Q: The target is a DsrE family protein from Gammaproteobacteria: MEHNGSQRVLILVASGPSTPARCAAPFHIATLLACMDAEVTLYLTGVGTQLARREVAASLRAVEGGEPLLHFIRNAKQAGSRLLMCRQSGVQLDP

The starting nanobody, numbered sequentially, is: DVQLVESGGGLVQPGGSLRLSCAASESNSGLYIRAWYRQGPGEQRELVAVIMSSGDLYYADSVKGRFTISRDNAKNMVYLLMSNLRPEDTAVYYCNRGPRIPWGQGTQVTVSS

Modelled complex:
């Protein structure tokens, strides 16, 4: 008879490809929180919306020789995090 | 579609050790998180340990210092080495990537004298 009163967490992602060292951490944190059954939403805004483009996520690495950002994003989604994007920043849509 | 299979459970006396295994069906691609959960009799499922693609680790306070999560990417294996086992560690242990991913059968660990 367990009711679910899990925490709701919003993570704002405003860093983009020009600061690659900072792009993985939000997704890493979201993954752990989601594994703890928190309701996690990652909200991409500003230049952070560029991280949602496949070619960017696949090539961007926070550490030289490290894993692509795409792997961090995939982990967060698999753990149950939602990704939302600011509509105003979404004008940079992929062809 | 990755299938995860838990094994290595069994009956052990208090203070004993077991190593659980989590085998993945796909070769080392894309997915780097692996987590162990457990559910004891009449209890809610709880997170036990996480290993991330970065190598960062998380342990529940109840198992810190006694359990070690590790992985062998060449074999697509994740392990949970459980040491100094206590009766309260008795549970079905599950390997998963998050709580909303369908659960496998798990592997039973029973700690009893």
């Amino acid at each position: 008879m367990e009711h679910n009163g899990s925490q709701r967490v919003l993570i704002l992602v405003a860093s983009g490809p020009s600061t690659p060292a900072r792009c993985a951490a939000p997704f890493h944190i979201a993954t752990l929180l989601a594994c703890m059954d928190a309701e996690v939403t990652l909200y991409l805004t500003g230049v952070g919306t560029q991280l949602a483009r496949r070619e960017v996520a696949a090539s961007l690495r926070a550490v030289e020789g490290g894993e692509p950002l795409l792997h961090f994003i995939r982990n967060a989604k698999q753990a149950g995090s939602r990704l939302l994007m600011c509509r105003q920043s979404g004008v940079q849509l992929d062809p | 579609d990755v299938q995860l299979v838990e094994s290595g459970g069994g009956l052990v006396q208090p203070g004993g050790s077991l190593r659980l295994s989590c085998a993945a069906s796909e070769s080392n691609s894309g997915l780097y998180i692996r987590a162990w959960y457990r559910q004891g009799p009449g209890e809610q499922r709880e997170l036990v340990a996480v290993i991330m693609s970065s190598g960062d680790l998380y342990y529940a306070d109840s198992v810190k210092g006694r359990f070690t999560i590790s992985r062998d990417n060449a074999k697509n294996m994740v392990y949970l080495l459980m040491s100094n086992l206590r009766p309260e560690d008795t549970a079905v242990y599950y390997c998963n990537r998050g709580p909303r991913i369908p659960w496998g059968q798990g592997t039973q660990v029973t700690v009893s004298s």

A: Every structure and binding outcome here is computed, not measured.

Q: The first step is G30P/L31V/V50D. In the binder's CDR1, Gly30 has no steady contact and Leu31 grazes target Arg74 and Asn75; CDR2's Val50 grazes target Leu32 and Cys35. How does predicted recognition change?

A: It worsens sharply, with no reliable pose. A charge beside a hydrophobic patch or a stiffened loop could be responsible, but the mutations aren't separated.

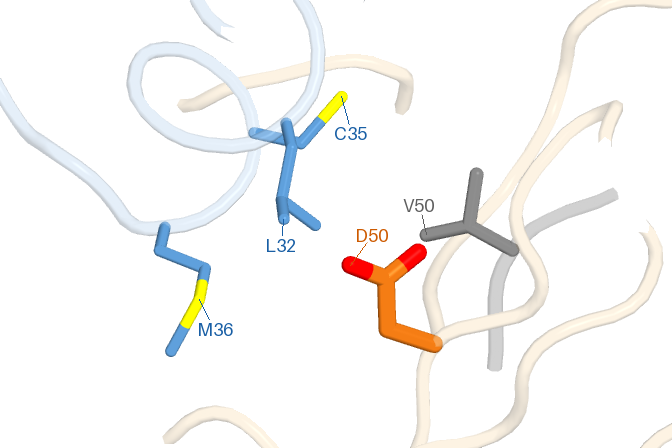
V50D near target Leu32, Cys35 and Met36, with the old side chain gray, the new orange and target residues blue. Dashes in these pictures mark polar contacts in a single prediction; the text goes by what most predictions agree on, which may be fewer bonds.

Q: L31F alone enlarges that lightly touching leucine. Improvement or regression?

A: Neither; predicted binding is on par, so the starting design remains the incumbent. Phe31 meets target His71 and binder Ser54 meets target Phe72, apparently adding little.

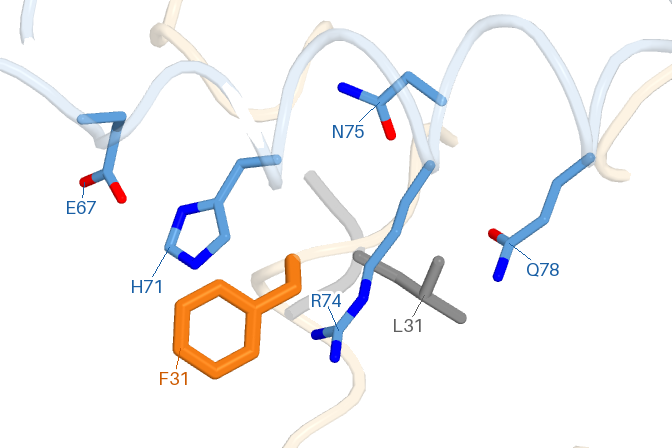
L31F with target His71, Arg74 and Asn75.

Q: Y58I replaces a CDR2 tyrosine resting on target Leu32 and Met36. Is predicted binding up, down or flat?

A: Down, with no dependable pose. A branched side chain probably covers these hydrophobic residues less well than a broad ring.

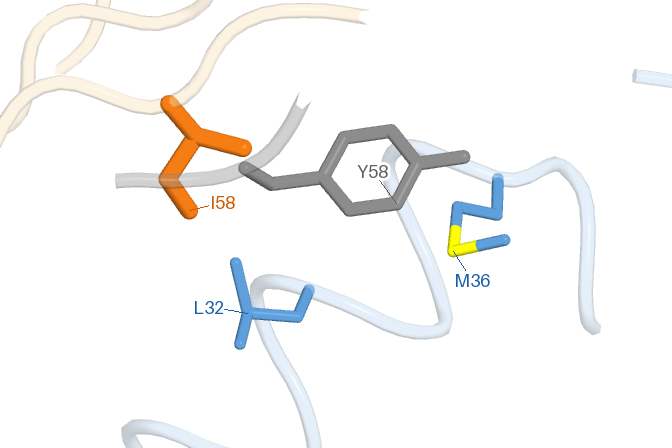
Y58I with target Leu32 and Met36.

Q: Next is I33S/S53R/D56N. Binder Ile33 lies against target Thr31 and Asn75, Ser53 brushes target Glu67 and Asn75, and Asp56 hydrogen-bonds to target His28. The predicted effect?

A: Negative, strongly so, and the pose is uncertain. Lost hydrophobic bulk, a crowding arginine or altered pairing with His28 could each contribute.

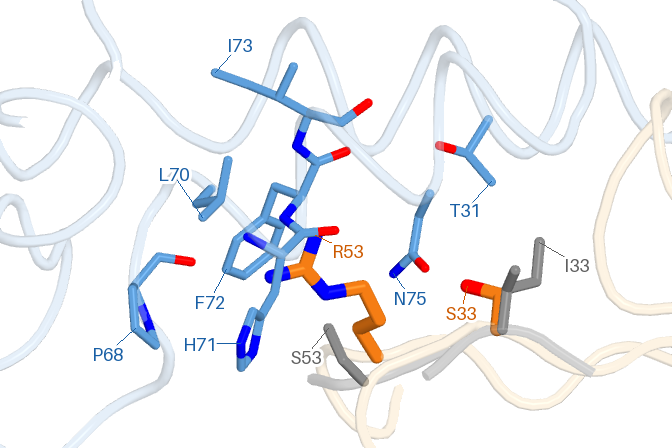
I33S and S53R, overlaid on the earlier pose, near target Thr31, His71 and Asn75.

Q: S54D changes a CDR2 serine that only skims target His28. Does it cost any predicted binding?

A: No, binding holds, and the incumbent stays. Asp54 reaches target Phe72, but a carboxylate likely gains little from an aromatic face.

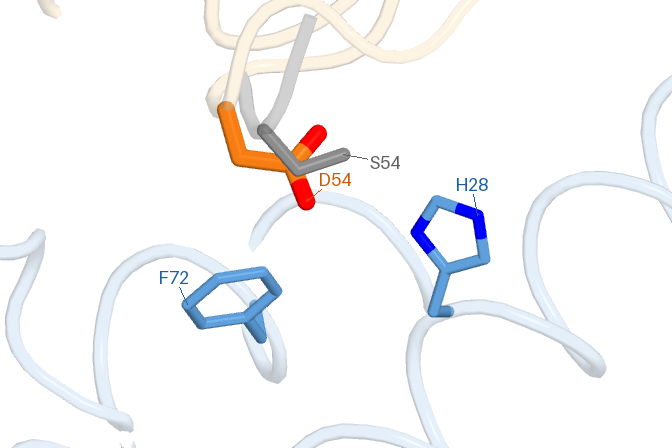
S54D with target His28 and Phe72.

Q: Would S54T, at the same serine, be expected to raise or lower binding?

A: Raise it, and this becomes the incumbent. Thr54 nestles against target Glu67, His71 and Phe72. The backbones of binder Leu31 and Ile33 hydrogen-bond to target Gln78, while Ile33 trades target Thr31 for Ala79. The gain may reflect this wider reseating more than the added methyl itself.

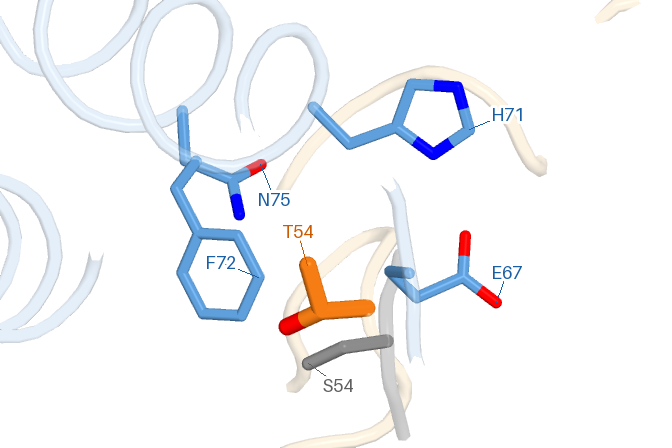
S54T, with the old binder overlaid on the new pose, near target Glu67, His71 and Phe72.

Q: T54N replaces that threonine beside target Glu67, His71 and Phe72. What happens to modelled recognition?

A: It worsens, so Thr54 stays. Asn54 merely brushes target His28, binder Ile33 loses its bond to target Gln78, and binder Pro99 leaves target Ala34. The larger polar group may fit the new seating poorly.

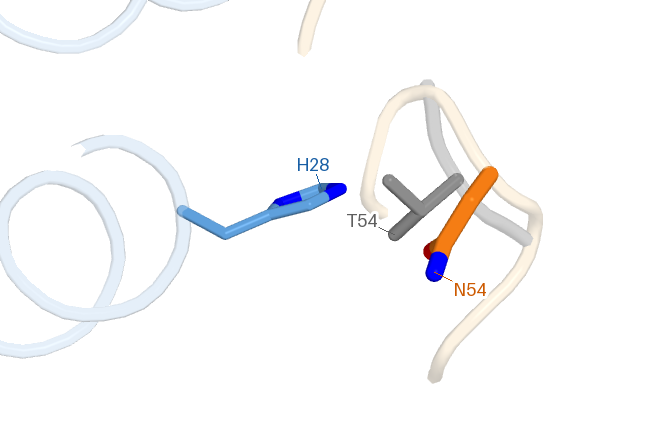
T54N, with the old binder overlaid on the new pose, near target His28.

Q: S53T alters a CDR2 serine now hydrogen-bonded to target Asn75. Is it a predicted improvement or regression?

A: Neither, and it isn't kept. Thr53 bonds to Asn75 through both side chain and backbone; the retained hydroxyl plausibly does the same job.

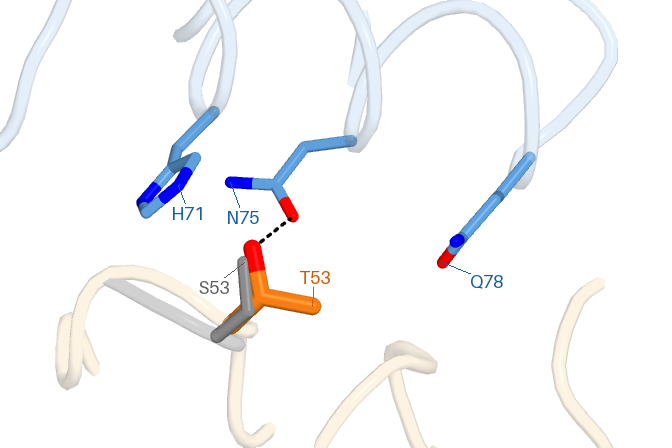
S53T with target His71, Asn75 and Gln78.

Q: Consider L31I/Y32F/P99E. Binder Leu31's backbone bonds to target Gln78, Tyr32 leans on that glutamine, and CDR3's Pro99 covers target Ala34, Cys35 and Asp37. Up, down or flat?

A: Flat in the prediction, leaving the incumbent in place. Ile31 and Phe32 preserve their contacts, as conservative swaps often do. Glu99 moves to Gln78, perhaps offsetting the lost proline contacts.

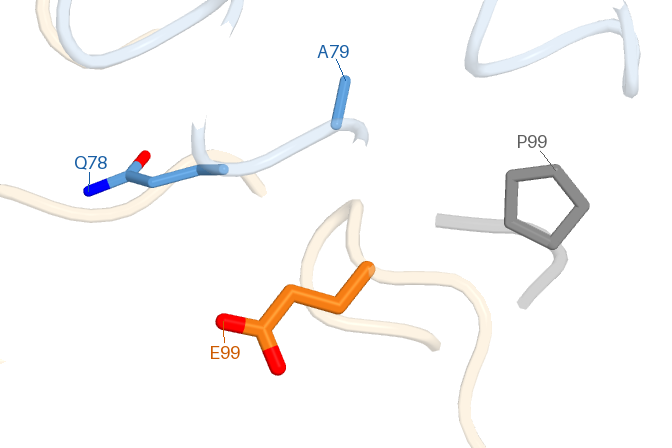
P99E, with the old binder overlaid on the new pose, near target Gln78 and Ala79.

Q: T54G removes the side chain touching target Glu67, His71 and Phe72. What effect is expected?

A: Neutral, and Thr54 is retained. Gly54 only grazes Glu67, and binder Ile33 shifts toward target Gln78. Contacts don't explain the tie, which suggests threonine's packing is dispensable.

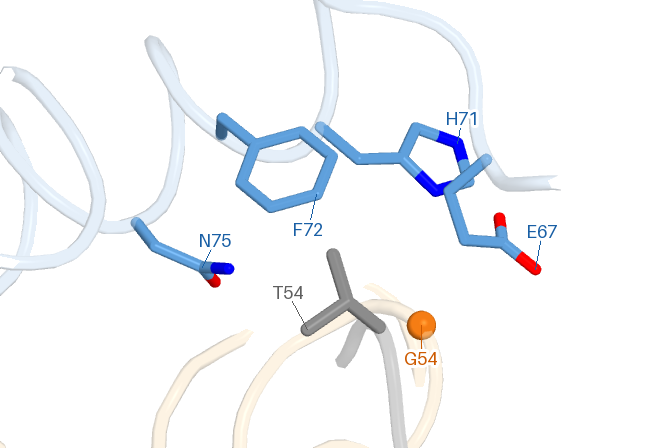
T54G with target Glu67, His71 and Phe72.

Q: M52W replaces a CDR2 methionine lying across target His28, Thr31 and Leu32. Is there a cost?

A: No, predicted binding gains, making this the incumbent. Trp52 keeps all three contacts and reaches target Asn75, while binder Ile33 regains target Thr31. A rigid aromatic ring probably covers this helix surface better than a flexible chain.

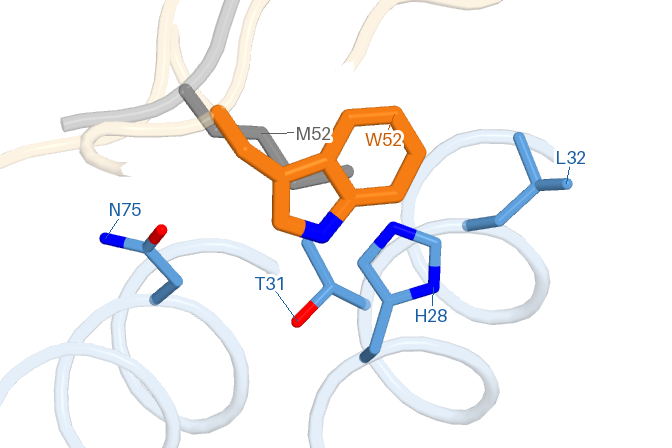
M52W with target His28, Thr31, Leu32 and Asn75.

Q: Now L31V/S53A/Y58F. Binder Leu31 touches target His71 and bonds through its backbone to Asn75, Ser53 bonds to Asn75 too, and Tyr58 covers target Leu32 and Met36. Should binding rise or fall?

A: Fall, by the prediction. Val31 and Phe58 keep their contacts, but Ala53 loses both Asn75 bonds and touches target Glu67 instead. That loss is a plausible cause, though not isolated.

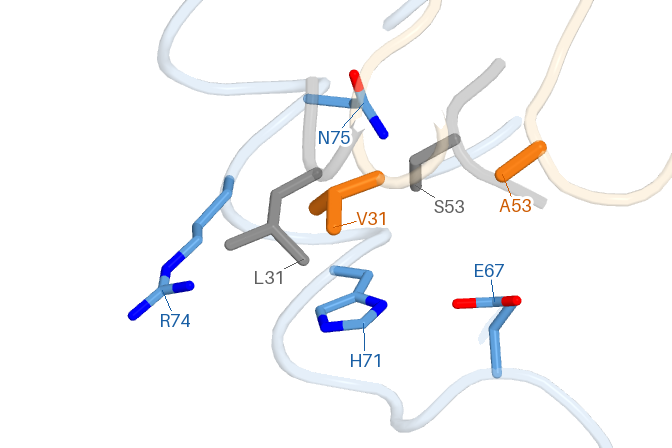
L31V and S53A with target Glu67, His71 and Asn75.

Q: In V50A/P99M/I101V, binder Val50 contacts target Cys35, Pro99 contacts Cys35 and Asp37, and CDR3's Ile101 skims target Gln78. How does computed recognition respond?

A: It worsens greatly. Met99 and Val101 make similar contacts, but Ala50 has no steady partner, and binder Ser53 loses its bonds to target Asn75. A cavity at position 50 might unsettle CDR2, though any of the three could contribute.

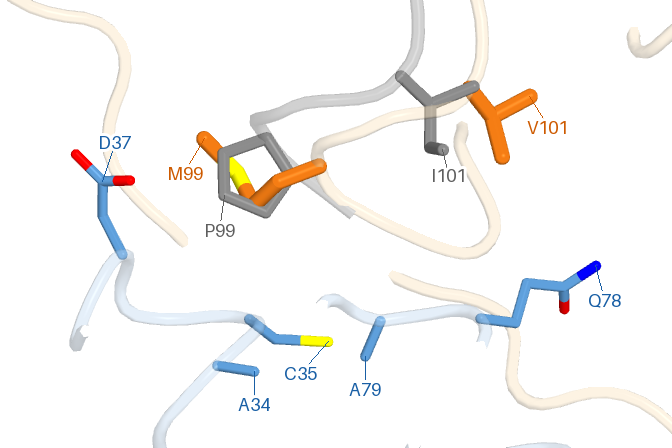
P99M and I101V with target Cys35, Asp37 and Gln78.

Q: S53H replaces the serine bonded twice to target Asn75. Improvement or regression?

A: Neither is predicted, so the incumbent stands. His53 keeps one bond and spreads over target Glu67, His71 and Phe72. That may balance losing the backbone bond and binder Val50's contact with target Cys35.

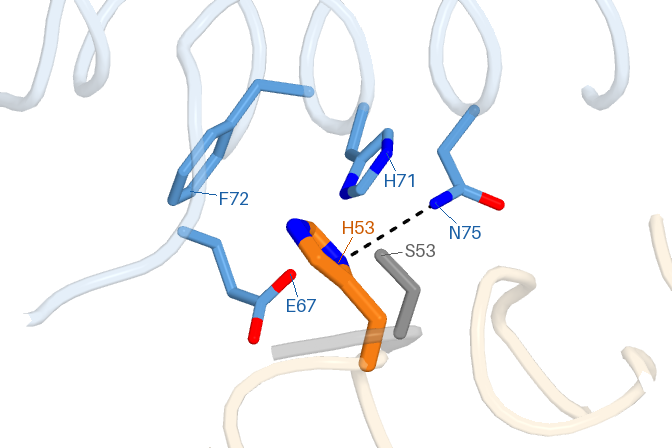
S53H with target Glu67, His71, Phe72 and Asn75.

Q: Take L31H/V50W/G98L. Binder Leu31 engages target His71 and Asn75, Val50 meets target Cys35, and CDR3's Gly98 brushes target Ala79. Up, down or flat?

A: Far down in the prediction, with no trustworthy pose. Extra bulk at 50 or 98 could crowd the interface, but the cause is unresolved.

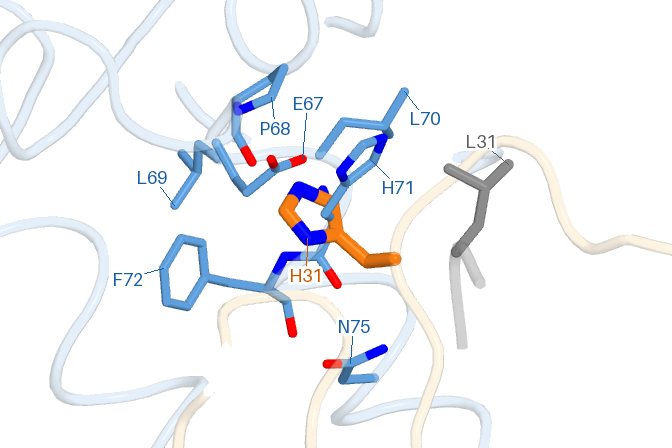
L31H, overlaid on the earlier pose, near target Glu67, His71 and Asn75.

Q: L31A trims that same leucine beside target His71 and Asn75. A verdict on the modelled effect?

A: Negative. Ala31 loses His71 and the backbone bond, barely reaching Asn75. A methyl group is probably too short to brace CDR1 against this helix.

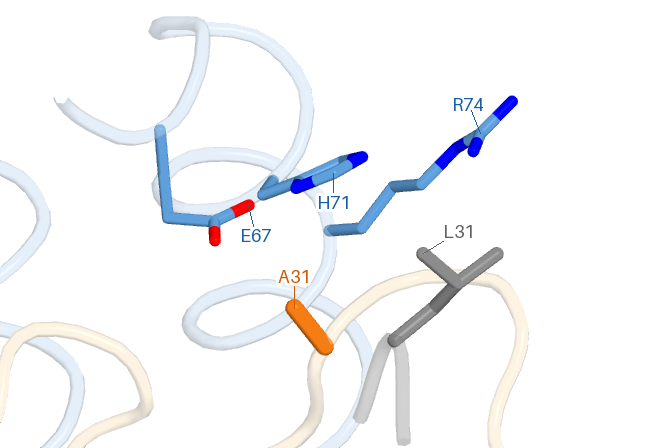
L31A with target Glu67, His71 and Arg74.

Q: L31Q/W52F/S53H changes that leucine, the tryptophan spanning target His28, Thr31, Leu32 and Asn75, and the serine bonded to Asn75. Does it cost anything?

A: No, it gains predicted binding and becomes the incumbent. Gln31 keeps leucine's contacts, Phe52 keeps all of tryptophan's except Asn75, and His53 bonds to Asn75 while covering target Glu67, His71 and Phe72. S53H alone was neutral, so the gain presumably needs another mutation; the smaller ring may leave histidine more room.

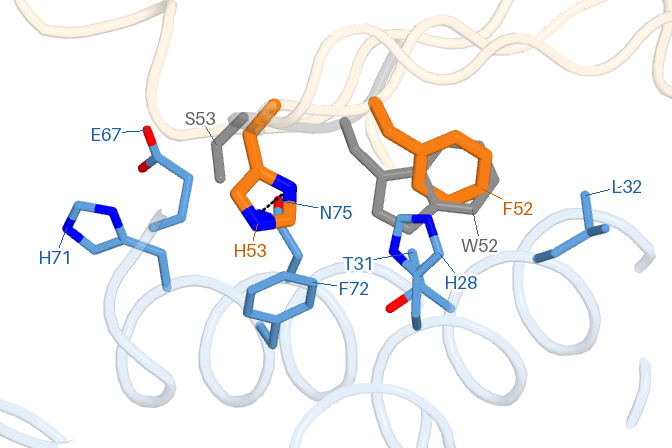
W52F and S53H with target His28, Thr31, Leu32, His71, Phe72 and Asn75.

Q: Which design is best overall?

A: That one, carrying L31Q/M52F/S53H/S54T relative to the start. It has a confident modelled interface and far better predicted binding: DVQLVESGGGLVQPGGSLRLSCAASESNSGQYIRAWYRQGPGEQRELVAVIFHTGDLYYADSVKGRFTISRDNAKNMVYLLMSNLRPEDTAVYYCNRGPRIPWGQGTQVTVSS

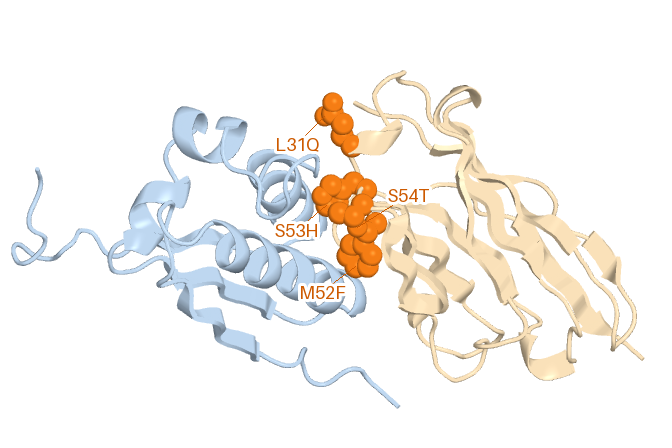
The final complex, with the target pale blue, the binder pale orange and mutated side chains as orange spheres.

Q: What does this target want from a binder?

A: The predictions favor covering two helical patches. On the target's His28 to Met36 stretch, they favor aromatic binder residues at 52 and 58, with Ile33 against Thr31 and Asp56 bonded to His28. Framework Tyr37 and Leu47 hold target Cys35, while CDR3's Pro99 and Arg100 meet target Asp37, the arginine through a salt bridge.

Around target His71, Phe72 and Asn75, they favor a binder side chain at 31 long enough to reach His71, a hydrogen-bonding residue at 53, and threonine or glycine at 54.

They disfavor alanine at 31, asparagine at 54 and isoleucine at 58. Binder Val50 is best left alone: every variant changing it fares far worse in the predictions, although each carries other mutations too.